A binder for this site has to satisfy two kinds of chemistry at once. The target, a 4'-phosphopantetheinyl transferase superfamily protein from Mycoplasmatota, presents a largely helical surface where charged and greasy side chains sit close together. Covering the greasy ones can pay off, but burying a charge without a partner is costly.

The target's sequence is: MISIDLTKIKRFRKISFQAIKRILHPAEIEDFLNLDKTKKTIFLATRWALKECIFKIDNSLFEFKNILIEKTTNGKYIFKDFQLSTTNEDGYVVAVAFKS

The binder is a nanobody, and it starts as: QVQLQESGGGLVQAGGSLRLSCKASGINLRRFDSTWYRQAPGKERELVALIDPDDRIVTVDSVKGRFTISRDNVQNTVYLEMNNLKPEDTAVYYCNADNVDTGLDYWGQGTQVTVSS

Predicted starting complex, target first:
């Protein structure tokens, strides 16, 4: 099963902290709070796009706050047995997820 | 009527410790995200620490290792244990309880913490 999501980064510029808590796992919130302001918006957009892709493959994963996506030192995203990738350009994030 | 009451603030010398308490009435804190915020004069309010209903904790780097959030479900109280206090910790500390699923959002009136050098 493969999924794709396109997300406009600007959608996350002025979202409330309550909305952030619906999207991010507590460990991701800790990372988010410690980022420079210039990186917070793209972090949110990227995590949203990845979780949308995960949800499209497995609809039981509808509570995004319970999905913890980890990132390795070489930039690879990790969640269960999903294969995940992202890119961004011109104010958009594209995410792809695959699970066999 | 819902009420959050902070206590335990005050004046302390750098290197000292304080324990803030936030006692709730009218709600059960175990069903809420409980958050300590602080606001220094001329600055925006900032999150310090959070504990969710599943006891998962968020702590900002500036206070990590010095501040510890906890919840006592019997006393319906959230605590902030503050150790090795620094002048830059001087602020009004606010207790917040919110539930993201229902949209309920409650705030205390704040307690002043002043750290002298």
């Amino acid at each position: 099963m493969i999924s794709i999501d396109l997300t406009k980064i600007k959608r996350f510029r002025k979202i409330s902290f309550q909305a952030i808590k619906r999207i991010l796992h507590p460990a991701e919130i800790e990372d988010f709070l410690n980022l420079d302001k210039t990186k917070k918006t793209i972090f949110l957009a990227t995590r949203w796009a990845l979780k949308e892709c995960i949800f499209k493959i497995d609809n039981s994963l509808f509570e995004f706050k319970n999905i913890l996506i980890e990132k390795t030192t070489n930039g690879k995203y990790i969640f269960k047995d999903f294969q995940l990738s992202t890119t961004n350009e011109d104010g958009y994030v594209v995410a792809v997820a695959f699970k066999s | 009527q819902v009420q959050l009451q902070e206590s335990g603030g005050g004046l302390v010398q750098a290197g000292g410790s304080l324990r803030l308490s936030c006692k709730a009435s009218g709600i059960n804190l175990r069903r809420f995200d409980s958050t300590w915020y602080r606001q220094a004069p001329g600055k925006e309010r900032e999150l310090v620490a959070l504990i969710d209903p599943d006891d998962r904790i968020v702590t900002v780097d500036s206070v990590k290792g010095r501040f510890t959030i906890s919840r006592d479900n019997v006393q319906n109280t959230v605590y902030l244990e503050m150790n090795n206090l620094k002048p830059e910790d001087t602020a009004v500390y606010y207790c917040n309880a919110d539930n993201v699923d229902t949209g309920l959002d409650y705030w205390g009136q704040g307690t002043q913490v002043t750290v002298s050098s």

Residues are numbered sequentially along each chain, without an antibody numbering scheme. All structures and binding outcomes here are computer predictions, with nothing measured at the bench.

## An aromatic ring at 52

Would mutating aspartate 52 to phenylalanine hurt binding? This residue, in the nanobody's CDR2 loop, only grazes the target's Pro26.

No, it is predicted to help a great deal, and this becomes the best design so far. Phe52 rests against Pro26, and the binder's Leu50 picks up the target's Phe17, though some other CDR2 contacts go. A proline ring offers little to a carboxylate, so an aromatic face is probably a much better partner.

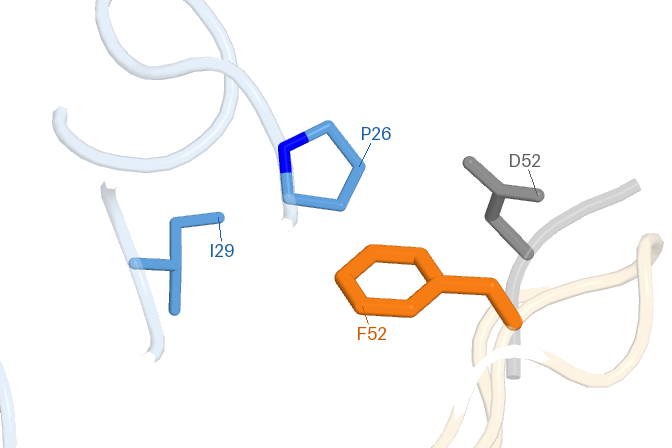
Aspartate 52 to phenylalanine near the target's Pro26 and Ile29, with the old side chain gray, the new one orange and target residues blue. Each close-up shows one of several predicted models, with close polar atoms joined by dashes; some don't hold up in repeat predictions, and the text doesn't count them.

## Tyrosine at 58

Would changing valine 58 to tyrosine tighten or loosen the grip? This CDR2 valine leans on the target's Glu30.

Loosen it sharply, the prediction says. Tyr58 reaches the target's Leu33 and hydrogen bonds to its backbone. But the binder's framework loses its hold nearby: Leu47 leaves Leu33, and Asp61 stops hydrogen bonding to the target's Asn34. The big ring seems to displace more than it adds.

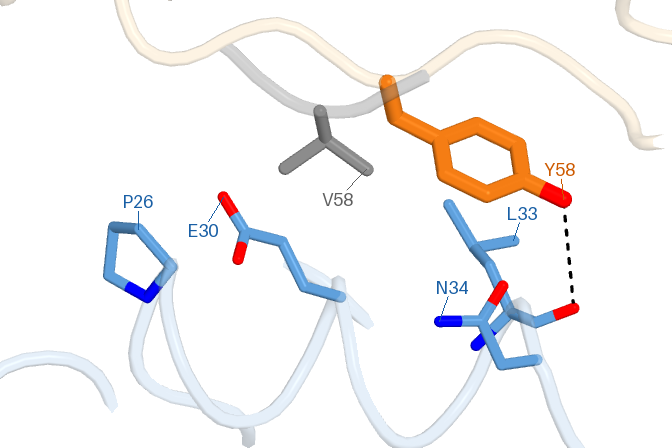
Valine 58 to tyrosine, with the target's Pro26, Glu30, Leu33 and Asn34.

## A hydroxyl and two amides

What's the verdict on phenylalanine 52 to tyrosine, aspartate 98 to glutamine and aspartate 105 to asparagine together? Phe52 lies on the target's Pro26. In CDR3, Asp98 hydrogen bonds to the target's Gln18 and forms a salt bridge with its Lys21, while Asp105 brushes Gln18.

Unfavourable, with weaker predicted binding. Tyr52 stays on Pro26, Gln98 trades the salt bridge for a hydrogen bond, and Asn105 has no lasting contact. The binder's Leu50 also leaves the target's Phe17. This design alone can't assign the blame.

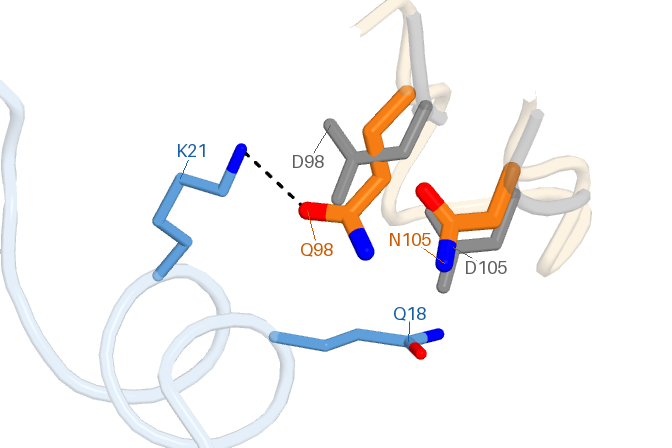
Aspartate 98 to glutamine and aspartate 105 to asparagine, with the target's Gln18 and Lys21.

## Glutamine at 98

Would aspartate 98 to glutamine hurt by itself? It removes the charge that pairs with the target's Lys21, beside Gln18.

No, it likely has no real effect, and Asp98 stays. Gln98 still touches Gln18 and hydrogen bonds to Lys21, which keeps a salt bridge to the binder's Asp33. A neutral polar partner appears sufficient here. That shifts suspicion for the previous loss toward Tyr52 or Asn105.

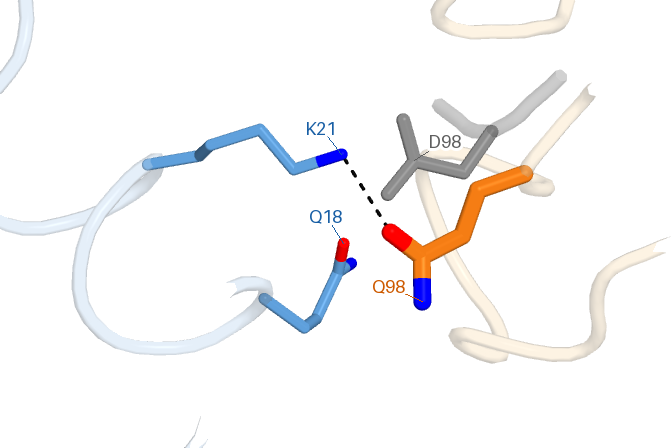
Aspartate 98 to glutamine, with the target's Gln18 and Lys21.

## The proline in CDR2

Would proline 53 to isoleucine tighten or loosen the grip? Pro53 follows Phe52 in the binder and has no stable contact with the target.

Neither, in the prediction, so the proline remains. Ile53 doesn't reach the target either. The binder's Phe52 gains the target's Ile29 and its Glu44 pairs with the target's Lys37, while its Val100 loses the target's Lys65. These shifts may simply cancel.

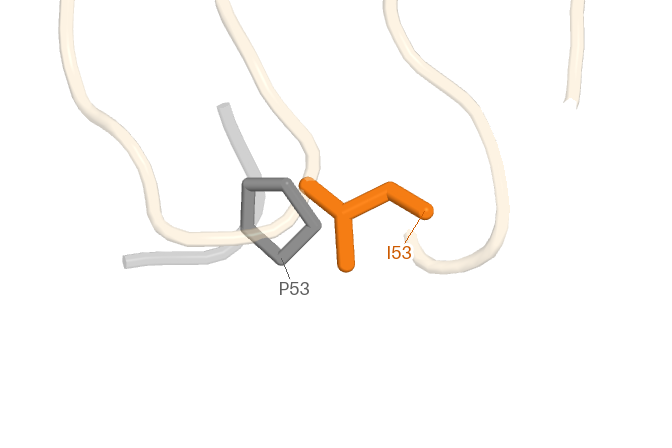
Proline 53 to isoleucine, with no target residue close enough to draw.

## Changes across two loops

How does the binder fare with phenylalanine 52 to tyrosine, arginine 56 to leucine and aspartate 98 to tryptophan? The first two sit on the target's Pro26, and Asp98 engages its Gln18 and Lys21.

Predicted binding is far weaker, and the nanobody shifts position. Leu56 keeps Pro26, but Tyr52 moves to the target's Lys21, Arg22 and Lys65. Trp98 presses on Gln18 and Lys21 without the old polar bonds. The binder's Leu47 and Leu50 lose the target's Leu33 and Phe17, respectively. Added bulk could be responsible, though no mutation is isolated.

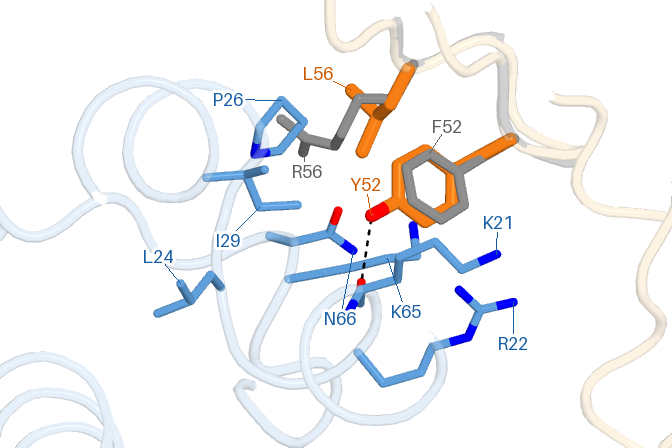
Phenylalanine 52 to tyrosine and arginine 56 to leucine, with the old binder laid onto the new pose near the target's Lys21, Arg22, Pro26 and Lys65.

## Around the lysine and arginine

Would aspartate 33 to glutamate, aspartate 98 to leucine and glycine 103 to tryptophan hurt binding? Asp33, in CDR1, and Asp98 both pair with the target's Lys21. Gly103, in CDR3, just skims its Arg22.

Yes, they are predicted to hurt badly. No reliable bound arrangement emerges, so there are no new contacts to read. Altering both of Lys21's charged partners while adding a large ring nearby may be too much.

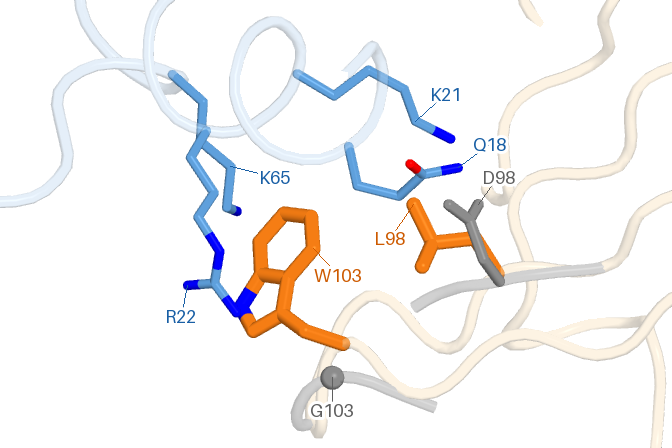
Glycine 103 to tryptophan and aspartate 98 to leucine, laid onto the earlier design's pose by the target's Gln18, Lys21, Arg22 and Lys65.

## Tryptophan at 98

Would aspartate 98 to tryptophan, on its own, tighten or loosen the grip? The aspartate makes polar bonds with the target's Gln18 and Lys21.

Loosen it, by a wide predicted margin, and the binder finds no convincing placement. Since glutamine is tolerated, lost charge alone is an unlikely cause. A bulky, mostly nonpolar ring probably suits this polar spot poorly, and it may account for much of the loss in both earlier designs that put a greasy residue here.

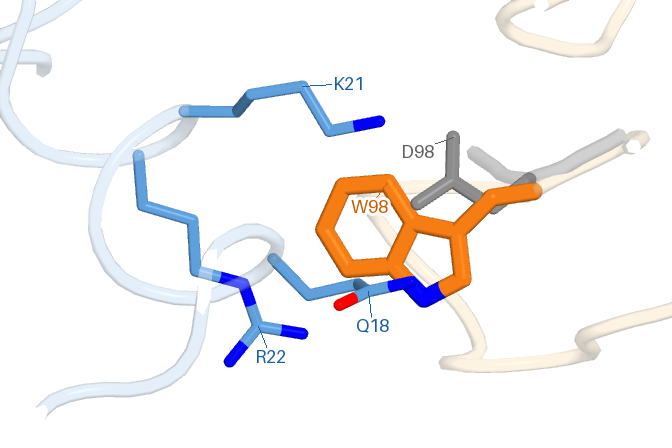
Aspartate 98 to tryptophan, with the target's Gln18, Lys21 and Arg22.

## A glycine and two isoleucines

What's the verdict on aspartate 55 to glycine, valine 58 to isoleucine and valine 100 to isoleucine? Asp55, in CDR2, makes no lasting contact, and Val58 touches the target's Glu30. Val100, in CDR3, lies against the target's Lys21 and Lys65 and makes a backbone hydrogen bond to its Arg22.

Favourable: predicted binding improves, and all three mutations join the best design so far. Ile58 reaches the target's Ile29 as well as Glu30. Ile100 keeps the valine's contacts and also packs against Gln18 and Arg22. Gly55 stays clear of the target. Slightly fuller packing or a more flexible loop could each explain the gain.

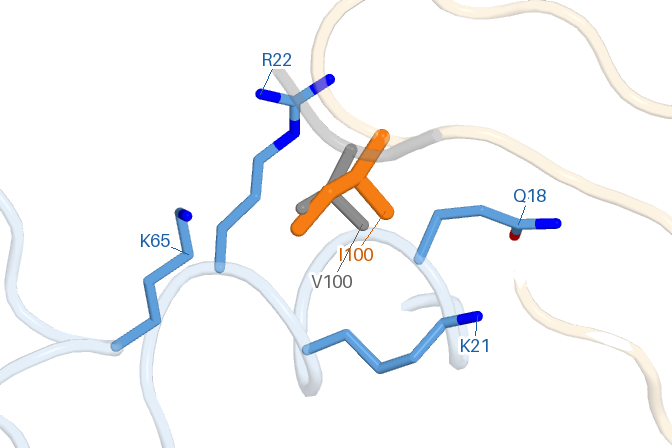
Valine 100 to isoleucine, with the target's Gln18, Lys21, Arg22 and Lys65.

## At the edge of the interface

Would asparagine 28 to leucine, aspartate 54 to serine and arginine 56 to tyrosine hurt binding? Of these CDR1 and CDR2 residues, only Arg56 steadily touches the target, at Pro26.

No, the prediction barely moves, and none is kept. Tyr56 covers Pro26 and adds a hydrogen bond to the target's Glu30, while Leu28 and Ser54 stay out of contact. The new bond may be worth little more than the bonds to water it replaces.

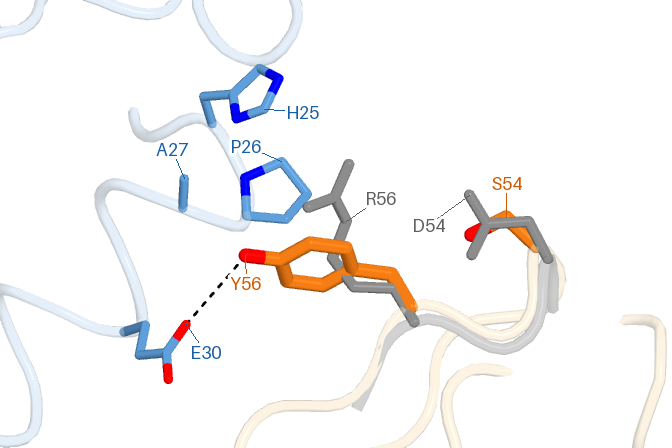
Arginine 56 to tyrosine and aspartate 54 to serine, with the target's His25, Pro26, Ala27 and Glu30.

## Valine at 100

Would returning isoleucine 100 to valine tighten or loosen the grip? Ile100 nestles among the target's Gln18, Lys21, Arg22 and Lys65.

Likely neither, and the isoleucine stays. Val100 gives up packing against Arg22 but holds the rest, including the backbone hydrogen bond. The extra carbon appears dispensable, so the earlier gain more probably comes from Ile58, Gly55 or both.

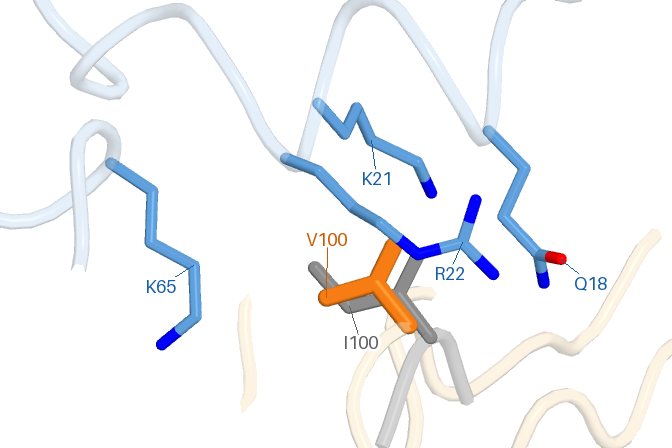
Isoleucine 100 to valine, with the target's Gln18, Lys21, Arg22 and Lys65.

## A charge reversal in CDR1

What about arginine 31 to glutamate? This CDR1 arginine has no steady partner on the target.

The verdict is neutral, with predicted binding essentially unchanged. Glu31 finds no partner either, so it is probably too far from the target for its charge to matter.

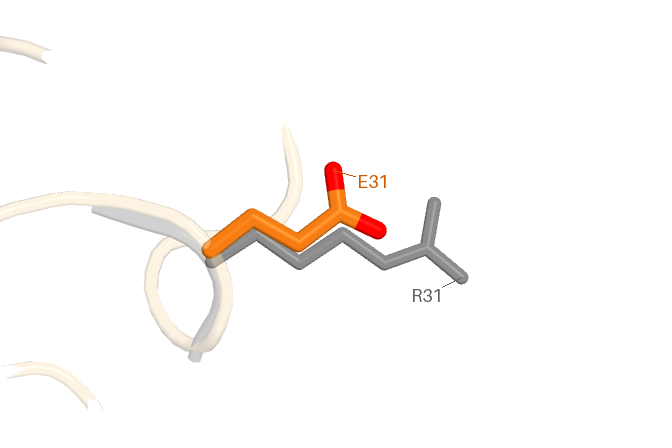
Arginine 31 to glutamate, with no target residue near enough to show.

## Glutamate at 98

Would aspartate 98 to glutamate hurt? Asp98 forms a salt bridge with the target's Lys21, and the mutation carries that charge one carbon farther out.

Yes, it's predicted to hurt. Glu98 pairs with both Lys21 and the target's Arg22, but the binder's Ile100 loses its packing on Gln18 and Lys21 and its backbone hydrogen bond to Arg22. Glutamine is just as long and is tolerated, so length alone isn't the explanation. The extended charge may draw Arg22 into an arrangement that unseats Ile100.

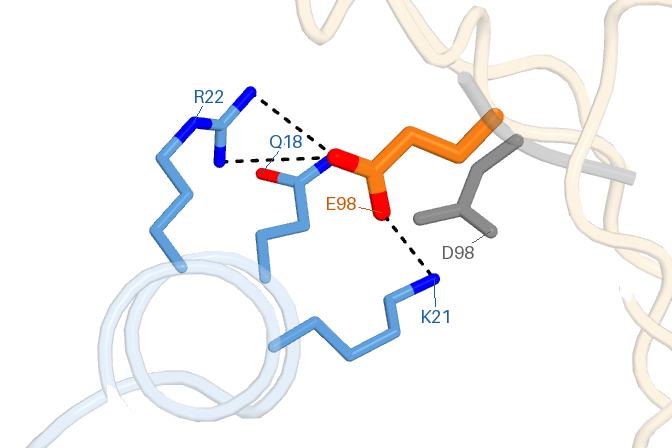
Aspartate 98 to glutamate, with the target's Gln18, Lys21 and Arg22.

## A mutation in each loop

Would arginine 31 to glutamate, arginine 56 to tyrosine and aspartate 105 to asparagine tighten or loosen the grip? Arg31 is out of contact, Arg56 rests on the target's Pro26, and Asp105 grazes its Gln18.

Neither is expected, so the best design so far stands. Tyr56 again touches Pro26 and hydrogen bonds to the target's Glu30, while the other positions behave as before. With Asn105 apparently harmless here, Tyr52 becomes the likelier cause of the loss in the design with a hydroxyl and two amides, though it is never tested alone.

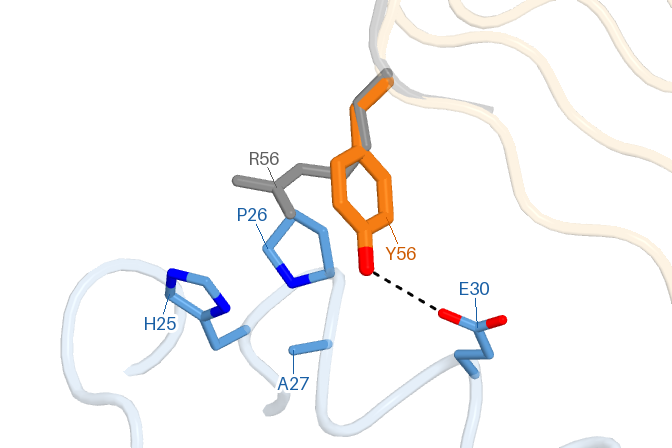
Arginine 56 to tyrosine, with the target's His25, Pro26, Ala27 and Glu30.

## Rearranging the charges

What's the verdict on aspartate 33 to asparagine, isoleucine 58 to arginine and aspartate 98 to glutamate? Both aspartates pair with the target's Lys21, and Ile58 lies across its Ile29 and Glu30.

Strongly unfavourable: predicted binding drops, and no dependable complex forms. Glu98 is already a liability alone. Removing the charge at 33 and setting a long, charged arginine against Ile29 may add to the damage, but their shares can't be separated.

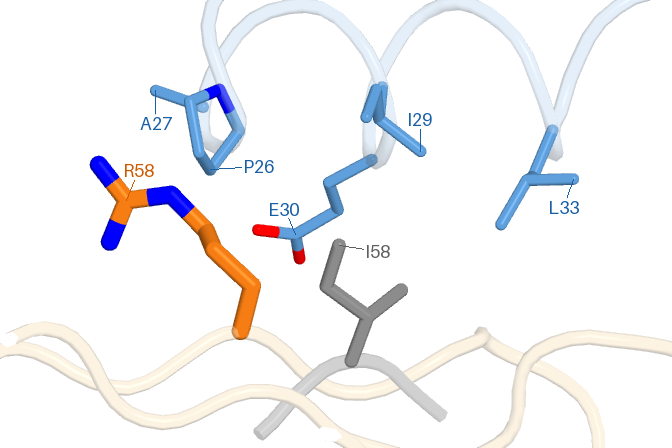
Isoleucine 58 to arginine, with the target's Pro26, Ile29, Glu30 and Leu33.

## Valine at 29

Would leucine 29 to valine in the binder's CDR1 hurt? The leucine makes no sustained contact with the target.

No, it likely makes no real difference, and it isn't kept. Val29 also stays off the target, and the loop seems to accept the smaller side chain.

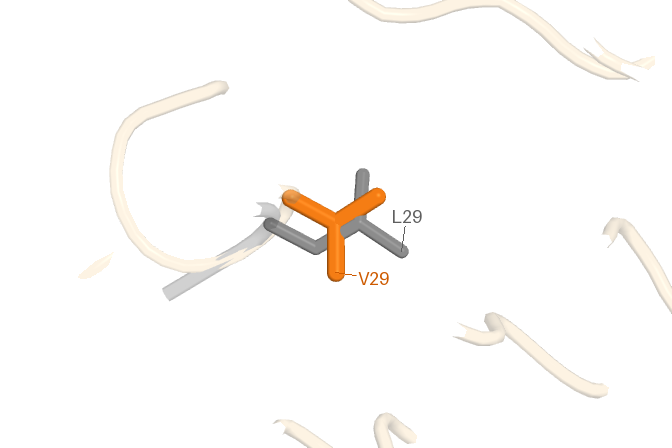
Leucine 29 to valine, with no target residue within drawing range.

## Position 53 in a new setting

Would proline 53 to isoleucine tighten or loosen the grip now that Gly55, Ile58 and Ile100 are in place? Pro53 still has no steady target contact.

Tighten it, according to the prediction, and the mutation is kept. Ile53 remains off the target, but the binder's Phe52 extends to the target's Ile29. Replacing the rigid proline, with a glycine now nearby, may let the loop settle. The same contact appears in the earlier attempt without any benefit, so it can't fully explain the difference.

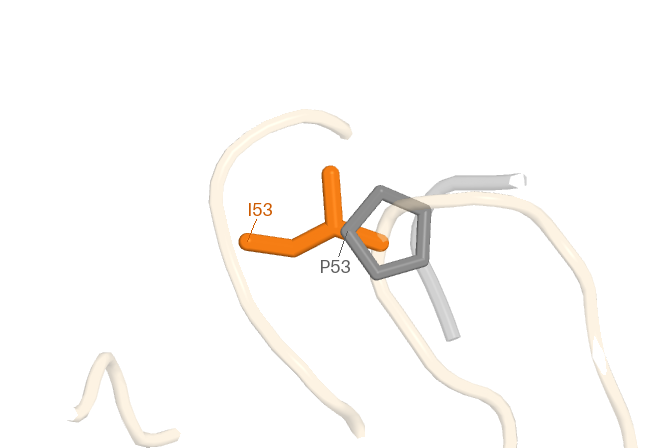
Proline 53 to isoleucine in the later design, with no target residue close enough to draw.

## What this target wants

That last design is the best overall, with a confidently modelled interface and far stronger predicted binding than the start. It carries Phe52, Ile53, Gly55, Ile58 and Ile100.

Its sequence is: QVQLQESGGGLVQAGGSLRLSCKASGINLRRFDSTWYRQAPGKERELVALIFIDGRIITVDSVKGRFTISRDNVQNTVYLEMNNLKPEDTAVYYCNADNIDTGLDYWGQGTQVTVSS

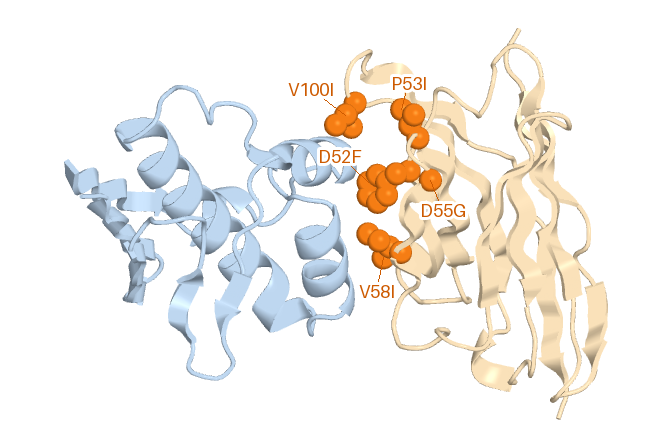
The final complex, with the target pale blue, the binder pale orange and side chains that differ from the start as orange spheres.

The predictions favor nonpolar cover over the target's Pro26 and Ile29. Phenylalanine at binder position 52 is the clearest gain, and a compact, branched residue such as isoleucine suits 58. Position 56 accepts arginine or tyrosine, while isoleucine at 53 helps indirectly, and only in the later setting.

Around the target's Gln18, Lys21 and Arg22, they favor modest side chains: aspartate or glutamine at binder position 98, and valine or isoleucine at 100 with its backbone hydrogen bond intact. The binder's Asp33 pairs with Lys21 and looks worth keeping, although it is never mutated alone.

The favored designs also preserve the supporting contacts. The binder's Leu47 and Leu50 lie against the target's Phe17, with Leu47 also on Leu33. Its Asp61, Lys64 and Glu44 meet the target's Asn34, Glu30 and Lys37, respectively.

The predictions argue against tyrosine at 58, tryptophan or glutamate at 98 and, less certainly, tyrosine at 52. On this surface, a new hydrogen bond or salt bridge is not expected to pay if it dislodges the neighbouring contacts.